# Reading an antibody interface, swap by swap

Our starting design was an antibody Fv, a heavy and a light variable domain, set against an RNA-binding protein from Gemmatimonadota.

The target: MPNGPDSPERLADLLTQFLKRSGIDARVKQAAVLEQWGALVGPQIAAVTRPLSITEDGTLFVAVRSHTWMSELTMMERELLASINRITGDKPIHRLRWTLMR

The starting design: VH: EVQLVESGGALVQPGRSLRLSCAASGFTFSNDTMHWVRQAPGKGLEWVSGIIGNGHMAGYADSVKGRFTISRDNAKNSLYLQVNSLRAEDTALYYCVKVDANPDGDDDWDGSFQYWGQGTLVTVSS VL: DIVMTQFPLSLPVTPGEPASISCRSSQSLVYSEGVSYLDWYLQKPGQSPQLLIYLGSNRASGVPDRFSGSGSGTDFTLKISRVEAEDVGVYYCMQTLRPRTFGQGTRLEIK

Predicted structure:
């Protein structure tokens, strides 16, 4: 074994294990959706949307530029969720909720 | 004038595949979401699939998910539907449908099924 | 999926008389800003469907003003103030809030 818990590598390992056990790692992966939005949904959808927030129960709120785009995107909700959940790990986003941008 | 002309429908045996095409003209094809809607003989309308203007995201009805693939070639102004593992219940007239999804996100509504082709008939029979 | 249910399924009408077609959704079609995500279409014999009404109550371009749409939430009505021979066909409601689904259709006939 490497020497004790004082090493930076050992402390990073212990912190990683703690975050996984506490469920914080899953929430951090959910929040990454907001940062990676454009890569997850593609440039056309990113240009007409803005992700707002994610609830504890896995609801993602998204602002949409127009009623037309809201209607178009809701028909693709399952496919959008599949793309978004490529990065969410064990705590997926379960649903999208849409609102109009101001 | 917007024109949508479908093709590729045929009489086929169950389990076979077809590729339906829709040739579009009279508008900037790459801006608009396109759809396929079908109608079994003597029956009502059923939405099948839709694809956004740049082709990067699509949606499907549960009845066809995993068997059908929508695609588009914006250089050729063409919409496609690959229909695999065909079943008797897929027998229908397949319509190509255009909506005017404004890329700028204006408030005006243009998301209804405004333009329909004449349809192409797929018949699945042993 | 949102189920759309139309009443009646068959509607014989005397020319010049009014007609009314109902559409009920299994979920509210008002999601944001009070807008109802509901279209009405007419399919005349031998033709492709044509848009009549969008967002619950707005007439599409070229649609005569004898056609009107009303209602909100889960209950919607298409009215024709005076039926003409050219109005014969099948009327469909369609919701646009979720993956699109149609009502089963109302066949309007001249009796």
């Amino acid at each position: 074994m490497p020497n004790g818990p004082d090493s930076p590598e050992r402390l990073a390992d212990l912190l990683t294990q703690f975050l996984k056990r506490s469920g914080i790692d899953a929430r951090v992966k959910q929040a990454a959706v907001l940062e990676q939005w454009g890569a997850l949904v593609g440039p056309q959808i990113a240009a007409v949307t803005r992700p707002l927030s994610i609830t504890e129960d896995g609801t993602l709120f998204v602002a949409v530029r127009s009623h037309t785009w809201m209607s178009e995107l809701t028909m693709m909700e399952r496919e959008l969720l599949a793309s978004i959940n490529r990065i969410t790990g064990d705590k997926p986003i379960h649903r999208l909720r849409w609102t109009l941008m101001r | 004038e917007v024109q949508l002309v479908e093709s590729g429908g045929a009489l086929v045996q169950p389990g076979r595949s077809l590729r339906l095409s829709c040739a579009a003209s009279g508008f900037t094809f790459s801006n608009d979401t396109m759809h396929w809607v079908r109608q079994a003989p003597g029956k009502g309308l059923e939405w099948v699939s839709g694809i956004i203007g740049n082709g990067h995201m699509a949606g499907y009805a549960d009845s066809v998910k995993g068997r059908f693939t929508i695609s588009r070639d914006n250089a050729k102004n063409s919409l496609y539907l690959q229909v695999n593992s065909l079943r008797a219940e897929d027998t229908a007239l397949y319509y190509c449908v255009k909506v005017d999804a404004n890329p700028d996100g204006d408030d005006d509504w243009d998301g209804s099924f405004q333009y329909w082709g004449q349809g192409t008939l797929v018949t699945v029979s042993s | 999926d949102i189920v759309m249910t139309q009443f009646p399924l068959s509607l014989p009408v005397t020319p010049g008389e009014p007609a009314s077609i109902s559409c009920r959704s299994s979920q509210s079609l008002v999601y944001s800003e009070g807008v109802s995500y509901l279209d009405w279409y007419l399919q005349k014999p031998g033709q492709s469907p044509q848009l009549l009404i969008y967002l619950g109550s707005n007439r599409a371009s070229g649609v005569p003003d004898r056609f009107s749409g009303s209602g909100s939430g889960t209950d919607f009505t298409l009215k024709i103030s005076r039926v003409e021979a050219e109005d014969v066909g099948v009327y469909y409601c369609m919701q646009t809030l979720r993956p699109r689904t149609f009502g089963q259709g109302t066949r309007l006939e001249i009796k």

Everything said here about structures, outcomes and binding comes from computational prediction, not from measurement at the bench. Antibody residues carry H: or L: for their chain, and target residues have no prefix. Numbering runs sequentially along each chain rather than following an antibody scheme.

The Fv sat mainly on a helical stretch running from the target's His67 to Leu80. In the middle, H:His35 and L:Arg100 held Glu72, while H:Trp47 and L:Pro99 rested on Met75. On one side, CDR-H2 covered Gln44, Ile45 and Met76. On the other, CDR-H3 ran past Thr68 and Trp69, and CDR-L1 reached His67, Met70 and Trp98.

## Round 1: H:N54D

We began in CDR-H2, where H:Asn54 lay against Gln44 and hydrogen-bonded to it through its own backbone. With aspartate there, the design outperformed the start in silico and became the current lead.

H:Asp54 kept those contacts and added a hydrogen bond to the backbone of Gln44, while H:His56 settled against Gly42. A carboxylate is a good acceptor for the exposed backbone NH groups near the start of a helix, which may explain the gain.

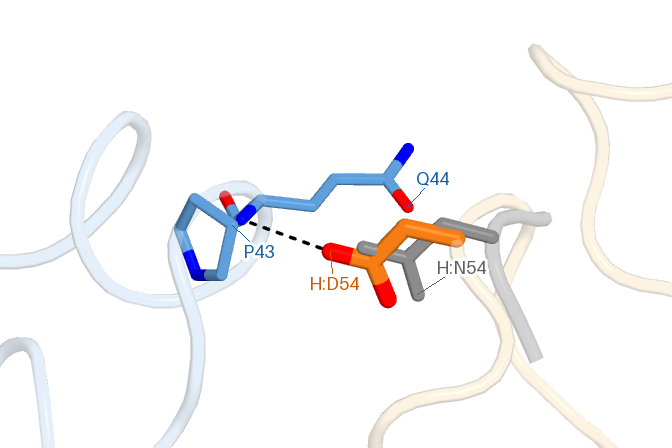
H:N54D beside Pro43 and Gln44, with the old side chain in gray, the new one in orange and target residues in blue. Throughout, dashed lines are the polar contacts of just the one model drawn; the text follows the consensus of the predictions, so the two can differ.

## Round 2: H:G59Y

H:Gly59, also in CDR-H2, only grazed Met75, Met76 and Glu79. Tyrosine in its place underperformed the current lead in silico.

The ring did meet all three residues, and the tyrosine hydrogen-bonded to Glu72. But across the interface, H:Asp110 lost its backbone bond to Thr68. Perhaps the added bulk nudged the whole Fv out of position.

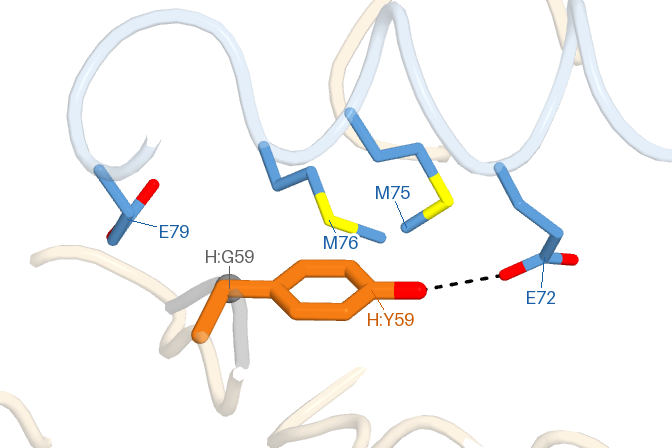
H:G59Y with Glu72, Met75, Met76 and Glu79.

## Round 3: L:Y31R and L:P99G

In CDR-L1, L:Tyr31 leaned on Met70 and Trp98 and bonded to the Trp98 backbone. In CDR-L3, L:Pro99 touched Met75. Swapping them for arginine and glycine left the design about level in silico, and the lead stayed.

The arginine kept only Met70, and the glycine hardly reached Thr74 and Met75. The contacts do not explain why these losses cost so little.

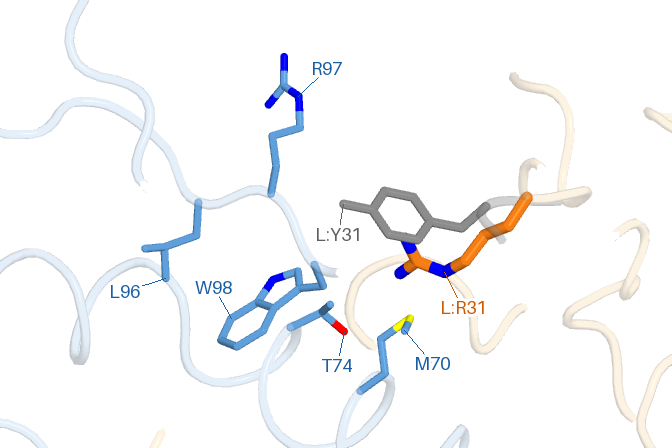
L:Y31R with nearby target residues, including Met70, Arg97 and Trp98.

## Round 4: H:W109S

H:Trp109 in CDR-H3 lay across His67, Thr68 and Ser71. Cut down to serine, it gave a design that matched the current lead in silico without displacing it.

The serine made no lasting target contact. So the large ring had probably contributed less than its size suggested.

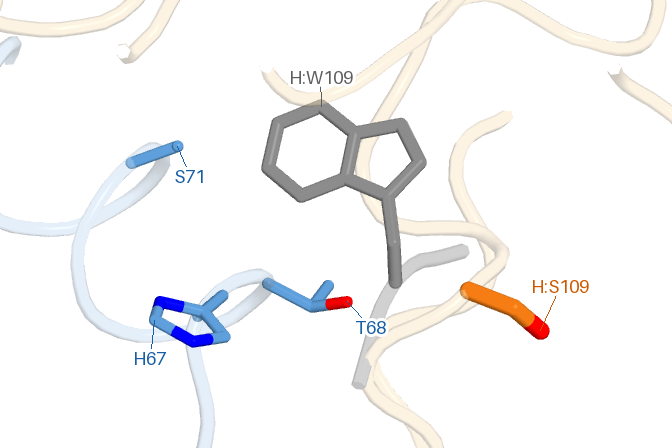
H:W109S near His67, Thr68 and Ser71.

## Round 5: H:G59K

Next, lysine replaced H:Gly59, that faint neighbor of Met75, Met76 and Glu79. This variant underperformed in silico by a wide margin.

The prediction could not place it reliably, so we had no new contacts to read. Taken with the tyrosine, it suggested that there is little room here for a long or bulky side chain, even a positive one near a glutamate.

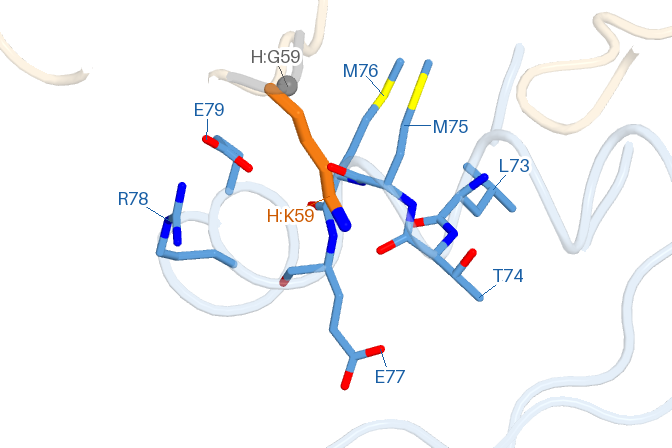
H:G59K laid onto the earlier design's pose, near Met75, Met76 and Glu79.

## Round 6: H:D54N and H:W109D

One swap returned H:Asp54, on Gln44, to asparagine. The other put aspartate in place of H:Trp109, over His67, Thr68 and Ser71. In silico, the pair underperformed the current lead.

The bond to the Gln44 backbone vanished, as did the H:His56 contact with Gly42, and H:Asp109 only brushed His67. Undoing the first round's gain was a plausible cause, though the new charge at H:109 may have contributed.

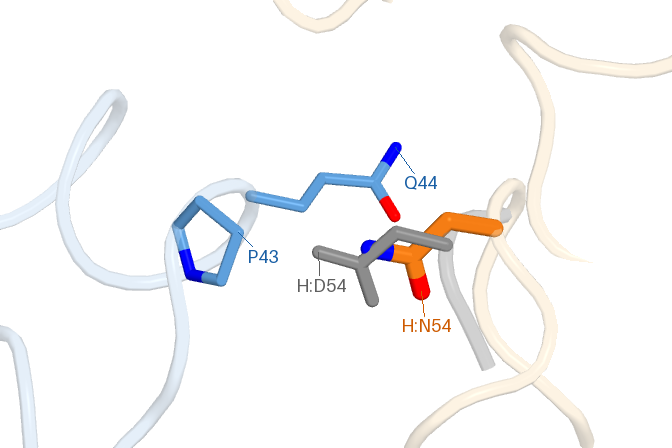
H:D54N beside Pro43 and Gln44.

## Round 7: H:D110M and H:G111W

In CDR-H3, H:Asp110 bonded to Thr68 through both backbone and side chain, while H:Gly111 skimmed the same residue. Methionine and tryptophan, introduced together, underperformed in silico.

The tryptophan reached Thr68, but the methionine gave up the hydrogen bonds. Two large side chains may have disturbed the loop's fit, and we could not separate their effects.

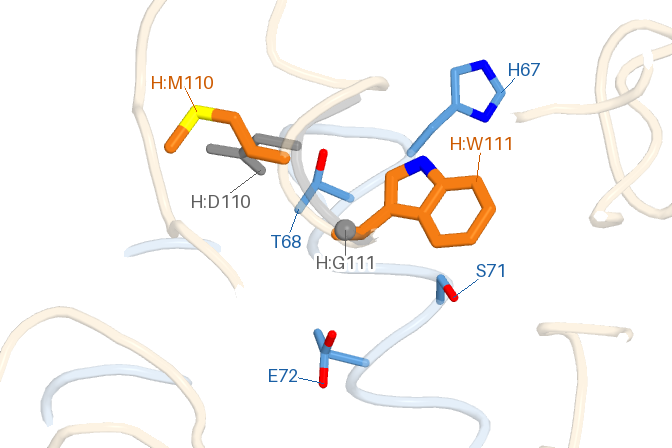
H:G111W and H:D110M near His67, Thr68, Ser71 and Glu72.

## Round 8: H:D108P

In the current lead, H:Asp108 of CDR-H3 touched His67 and Thr68 only lightly. With proline there, the design underperformed severely in silico.

No trustworthy binding arrangement emerged. Proline restricts the backbone and removes its NH, so it may have denied the loop the shape it needed.

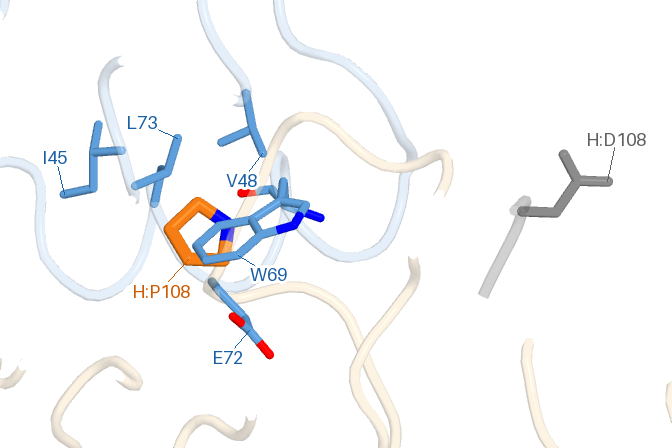
H:D108P laid onto the earlier design's pose, with Ile45, Val48, Trp69, Glu72 and Leu73.

## Round 9: L:V35T

L:Val35 in CDR-L1 rested against His67. Threonine, nearly the same shape, underperformed it in silico.

The His67 contact remained, and H:Lys65 even gained a salt bridge to Glu79, so the contacts offered no clear explanation. Possibly a hydroxyl was less comfortable than a methyl against the histidine ring.

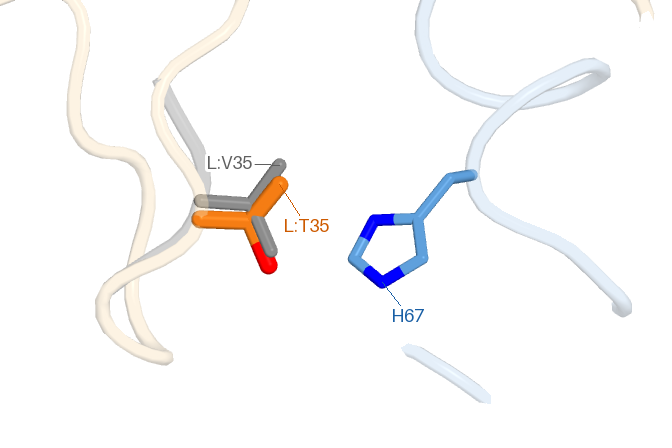
L:V35T beside His67.

## Round 10: H:T33K

H:Thr33 in CDR-H1 sat against Glu72, and here it became lysine. The result underperformed the current lead heavily in silico.

The lysine touched Trp69 and Glu72 but formed no salt bridge. Since Glu72 already had partners in H:His35 and L:Arg100, a long positive side chain probably just crowded the site.

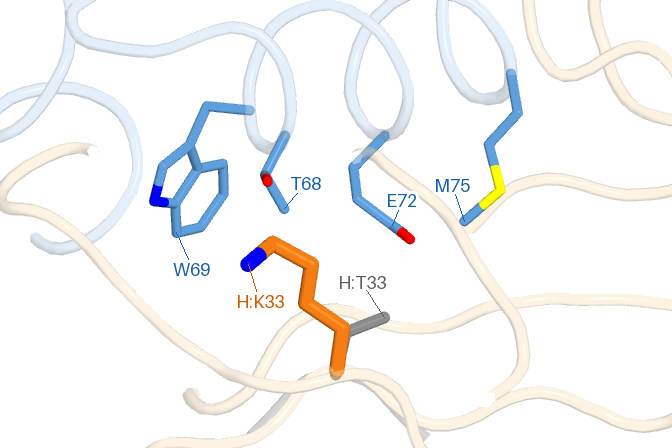
H:T33K with Thr68, Trp69, Glu72 and Met75.

## Round 11: H:M57W

H:Met57 in CDR-H2 occupied a largely hydrophobic patch formed by Ile45, Met76, Glu79 and Leu80. In silico, tryptophan at this position underperformed.

It extended to Val41 and Ser83 and bonded to the Val41 backbone, while H:His56 lost Gly42. The double ring may have been too large to fit without shifting the loop.

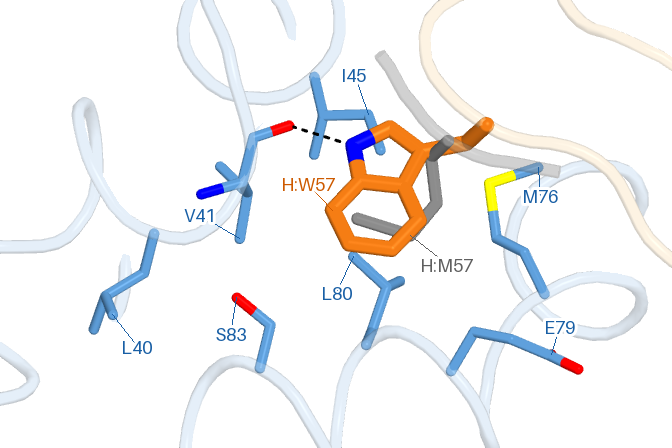
H:M57W among Val41, Ile45, Met76, Glu79, Leu80 and Ser83.

## Round 12: H:H56Y

Next door, H:His56 lay on Gly42. A swap to tyrosine performed on a par with the current lead in silico and was not kept.

The tyrosine spread over Val41, Gly42 and Pro43 and bonded to the Ala39 backbone. At this rim of the site, added contacts may simply have traded against contacts with water.

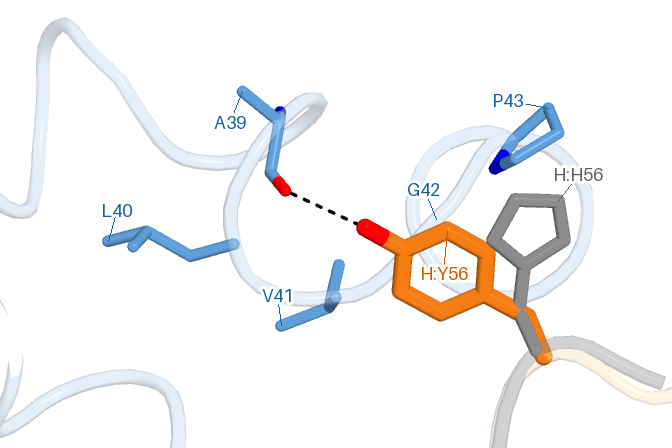
H:H56Y along Ala39, Val41, Gly42 and Pro43.

## Round 13: H:M57Y

Tyrosine then took the place of H:Met57 among Ile45, Met76, Glu79 and Leu80. It underperformed by a long way in silico.

The new residue reached Val41 and bonded to Ser83 and the Leu40 backbone. Meanwhile H:Trp47 lost Met75, H:Asp54 lost its bond to the Gln44 backbone, and H:His56 lost Gly42. Accommodating the hydroxyl may have pulled the heavy chain off its other supports.

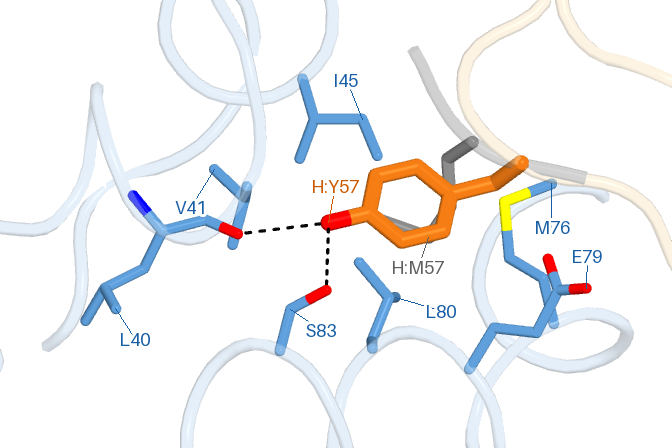
H:M57Y with Leu40, Val41, Ile45, Met76, Leu80 and Ser83.

## Round 14: H:D107H and L:E33F

H:Asp107 in CDR-H3 hovered near Ser66, His67 and Arg102, and L:Glu33 in CDR-L1 had no persistent contact in the current lead. Changing them to histidine and phenylalanine produced a design that underperformed in silico.

The phenylalanine met His67, Met70, Trp98, Thr99 and Leu100, but the histidine only grazed Thr68, and H:Asp110 lost its backbone bond there. Either swap might have unsettled CDR-H3.

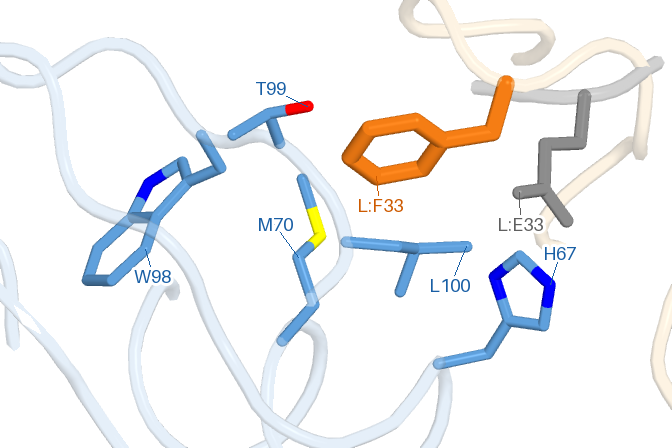
L:E33F with His67, Met70, Trp98, Thr99 and Leu100.

## Round 15: L:S32T

L:Ser32 in CDR-L1 was just within reach of His67 and Leu100. Threonine made no real difference in silico, so the lead stood.

It touched Met70 and Leu100, and L:Glu33 gained a hydrogen bond to His67 and a salt bridge to Arg102. These peripheral additions apparently counted for little.

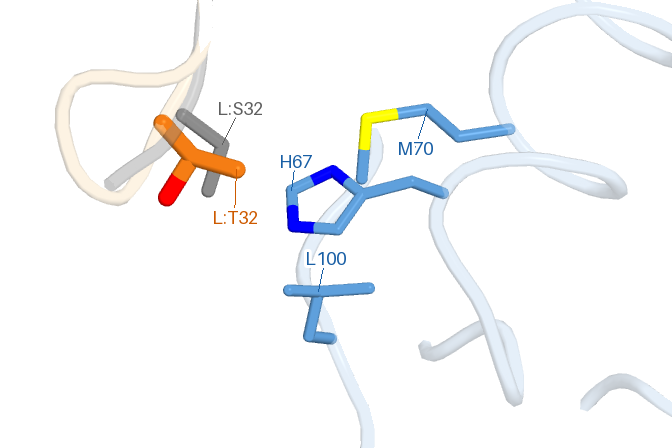
L:S32T near His67, Met70 and Leu100.

## Round 16: H:D110G

H:Asp110, pressed against Thr68 and bonded to it by backbone and side chain, was reduced to glycine. The variant outperformed the current lead in silico and took over.

The backbone bond survived. H:Asp108 now lay against Ser66 and bonded to the His67 backbone, and H:Lys65 paired with Glu79. Glycine's small size and flexibility probably let the loop settle more closely, which would also fit the earlier result with bulky residues here.

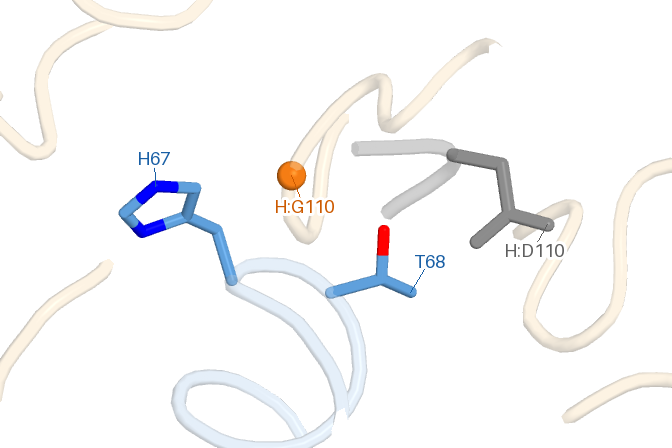
H:D110G near His67 and Thr68, with the old binder laid onto the new pose.

## Round 17: H:W109I

In this lead, H:Trp109 merely skimmed Thr68. Isoleucine held even with it in silico and was not carried forward.

It, too, only skimmed Thr68. As with serine, the side chain here seemed to matter little.

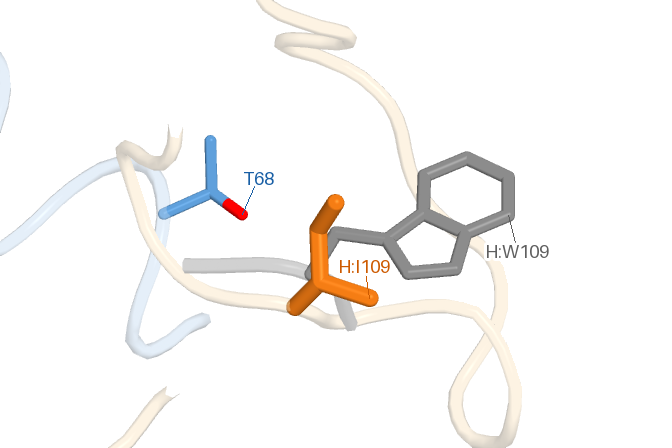
H:W109I near Thr68.

## Round 18: H:M57F and H:G105S

Phenylalanine replaced H:Met57 in the patch of Ile45, Met76, Glu79 and Leu80, and serine replaced H:Gly105, a CDR-H3 residue with no regular target contact. Together they outperformed the current lead in silico, and both were kept.

The ring added Val41 and Ser83, H:Ala58 made a backbone bond to Glu79, and the serine faintly touched Arg65. H:Asp54 lost its bond to the Gln44 backbone and H:His56 lost Val41 and Gly42, so similar losses cannot alone explain the tyrosine and tryptophan results. Phenylalanine, smaller than either and without a polar group, may have suited the patch better, but neither swap was tested alone.

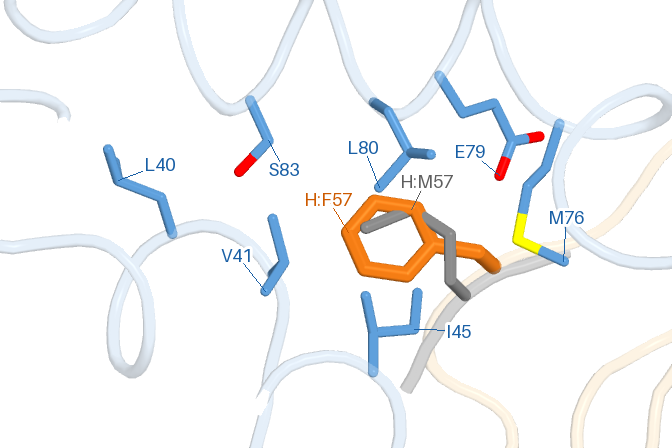
H:M57F among Val41, Ile45, Met76, Glu79, Leu80 and Ser83.

## The design we ended with

The best design carried H:N54D, H:D110G, H:M57F and H:G105S. It far outperformed the start in silico, and its interface was predicted with confidence.

Its sequences: VH: EVQLVESGGALVQPGRSLRLSCAASGFTFSNDTMHWVRQAPGKGLEWVSGIIGDGHFAGYADSVKGRFTISRDNAKNSLYLQVNSLRAEDTALYYCVKVDANPDSDDDWGGSFQYWGQGTLVTVSS VL: DIVMTQFPLSLPVTPGEPASISCRSSQSLVYSEGVSYLDWYLQKPGQSPQLLIYLGSNRASGVPDRFSGSGSGTDFTLKISRVEAEDVGVYYCMQTLRPRTFGQGTRLEIK

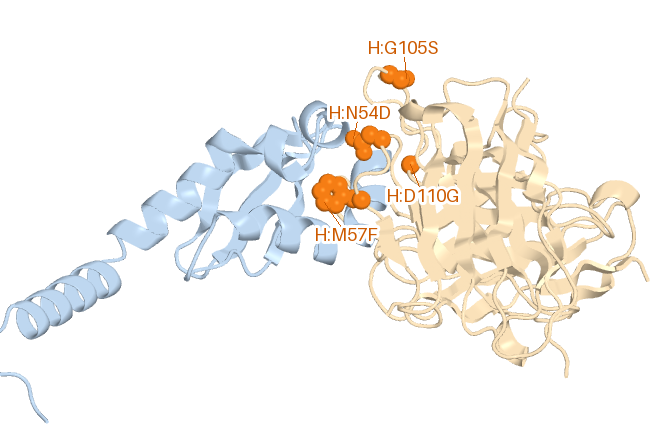
The whole final complex, with the target in pale blue, the binder in pale orange and the side chains that differ from the start as orange spheres.

## What this target wants

The predictions favored a close fit to the central helical stretch. H:His35 and L:Arg100 on Glu72, and H:Trp47 on Met75, were present at both start and finish, although never swapped. Nearby, the predictions preferred compact threonine to lysine at H:33, glycine at H:59, and nonpolar valine at L:35 against His67.

In CDR-H2, they favored aspartate at H:54 beside Gln44 and a nonpolar side chain at H:57 against Ile45, Met76 and Leu80. That meant methionine, or phenylalanine in the company of H:Ser105. In CDR-H3, they favored glycine at H:110, with its backbone bonded to Thr68 and H:Asp108 engaging Ser66 through Thr68. H:109 tolerated both serine and isoleucine.

They argued against long or bulky residues at H:59, lysine at H:33, tyrosine or tryptophan at H:57, proline at H:108, and paired bulk at H:110 and H:111. Extra contacts at the rim, from H:56 or L:32, brought no predicted benefit.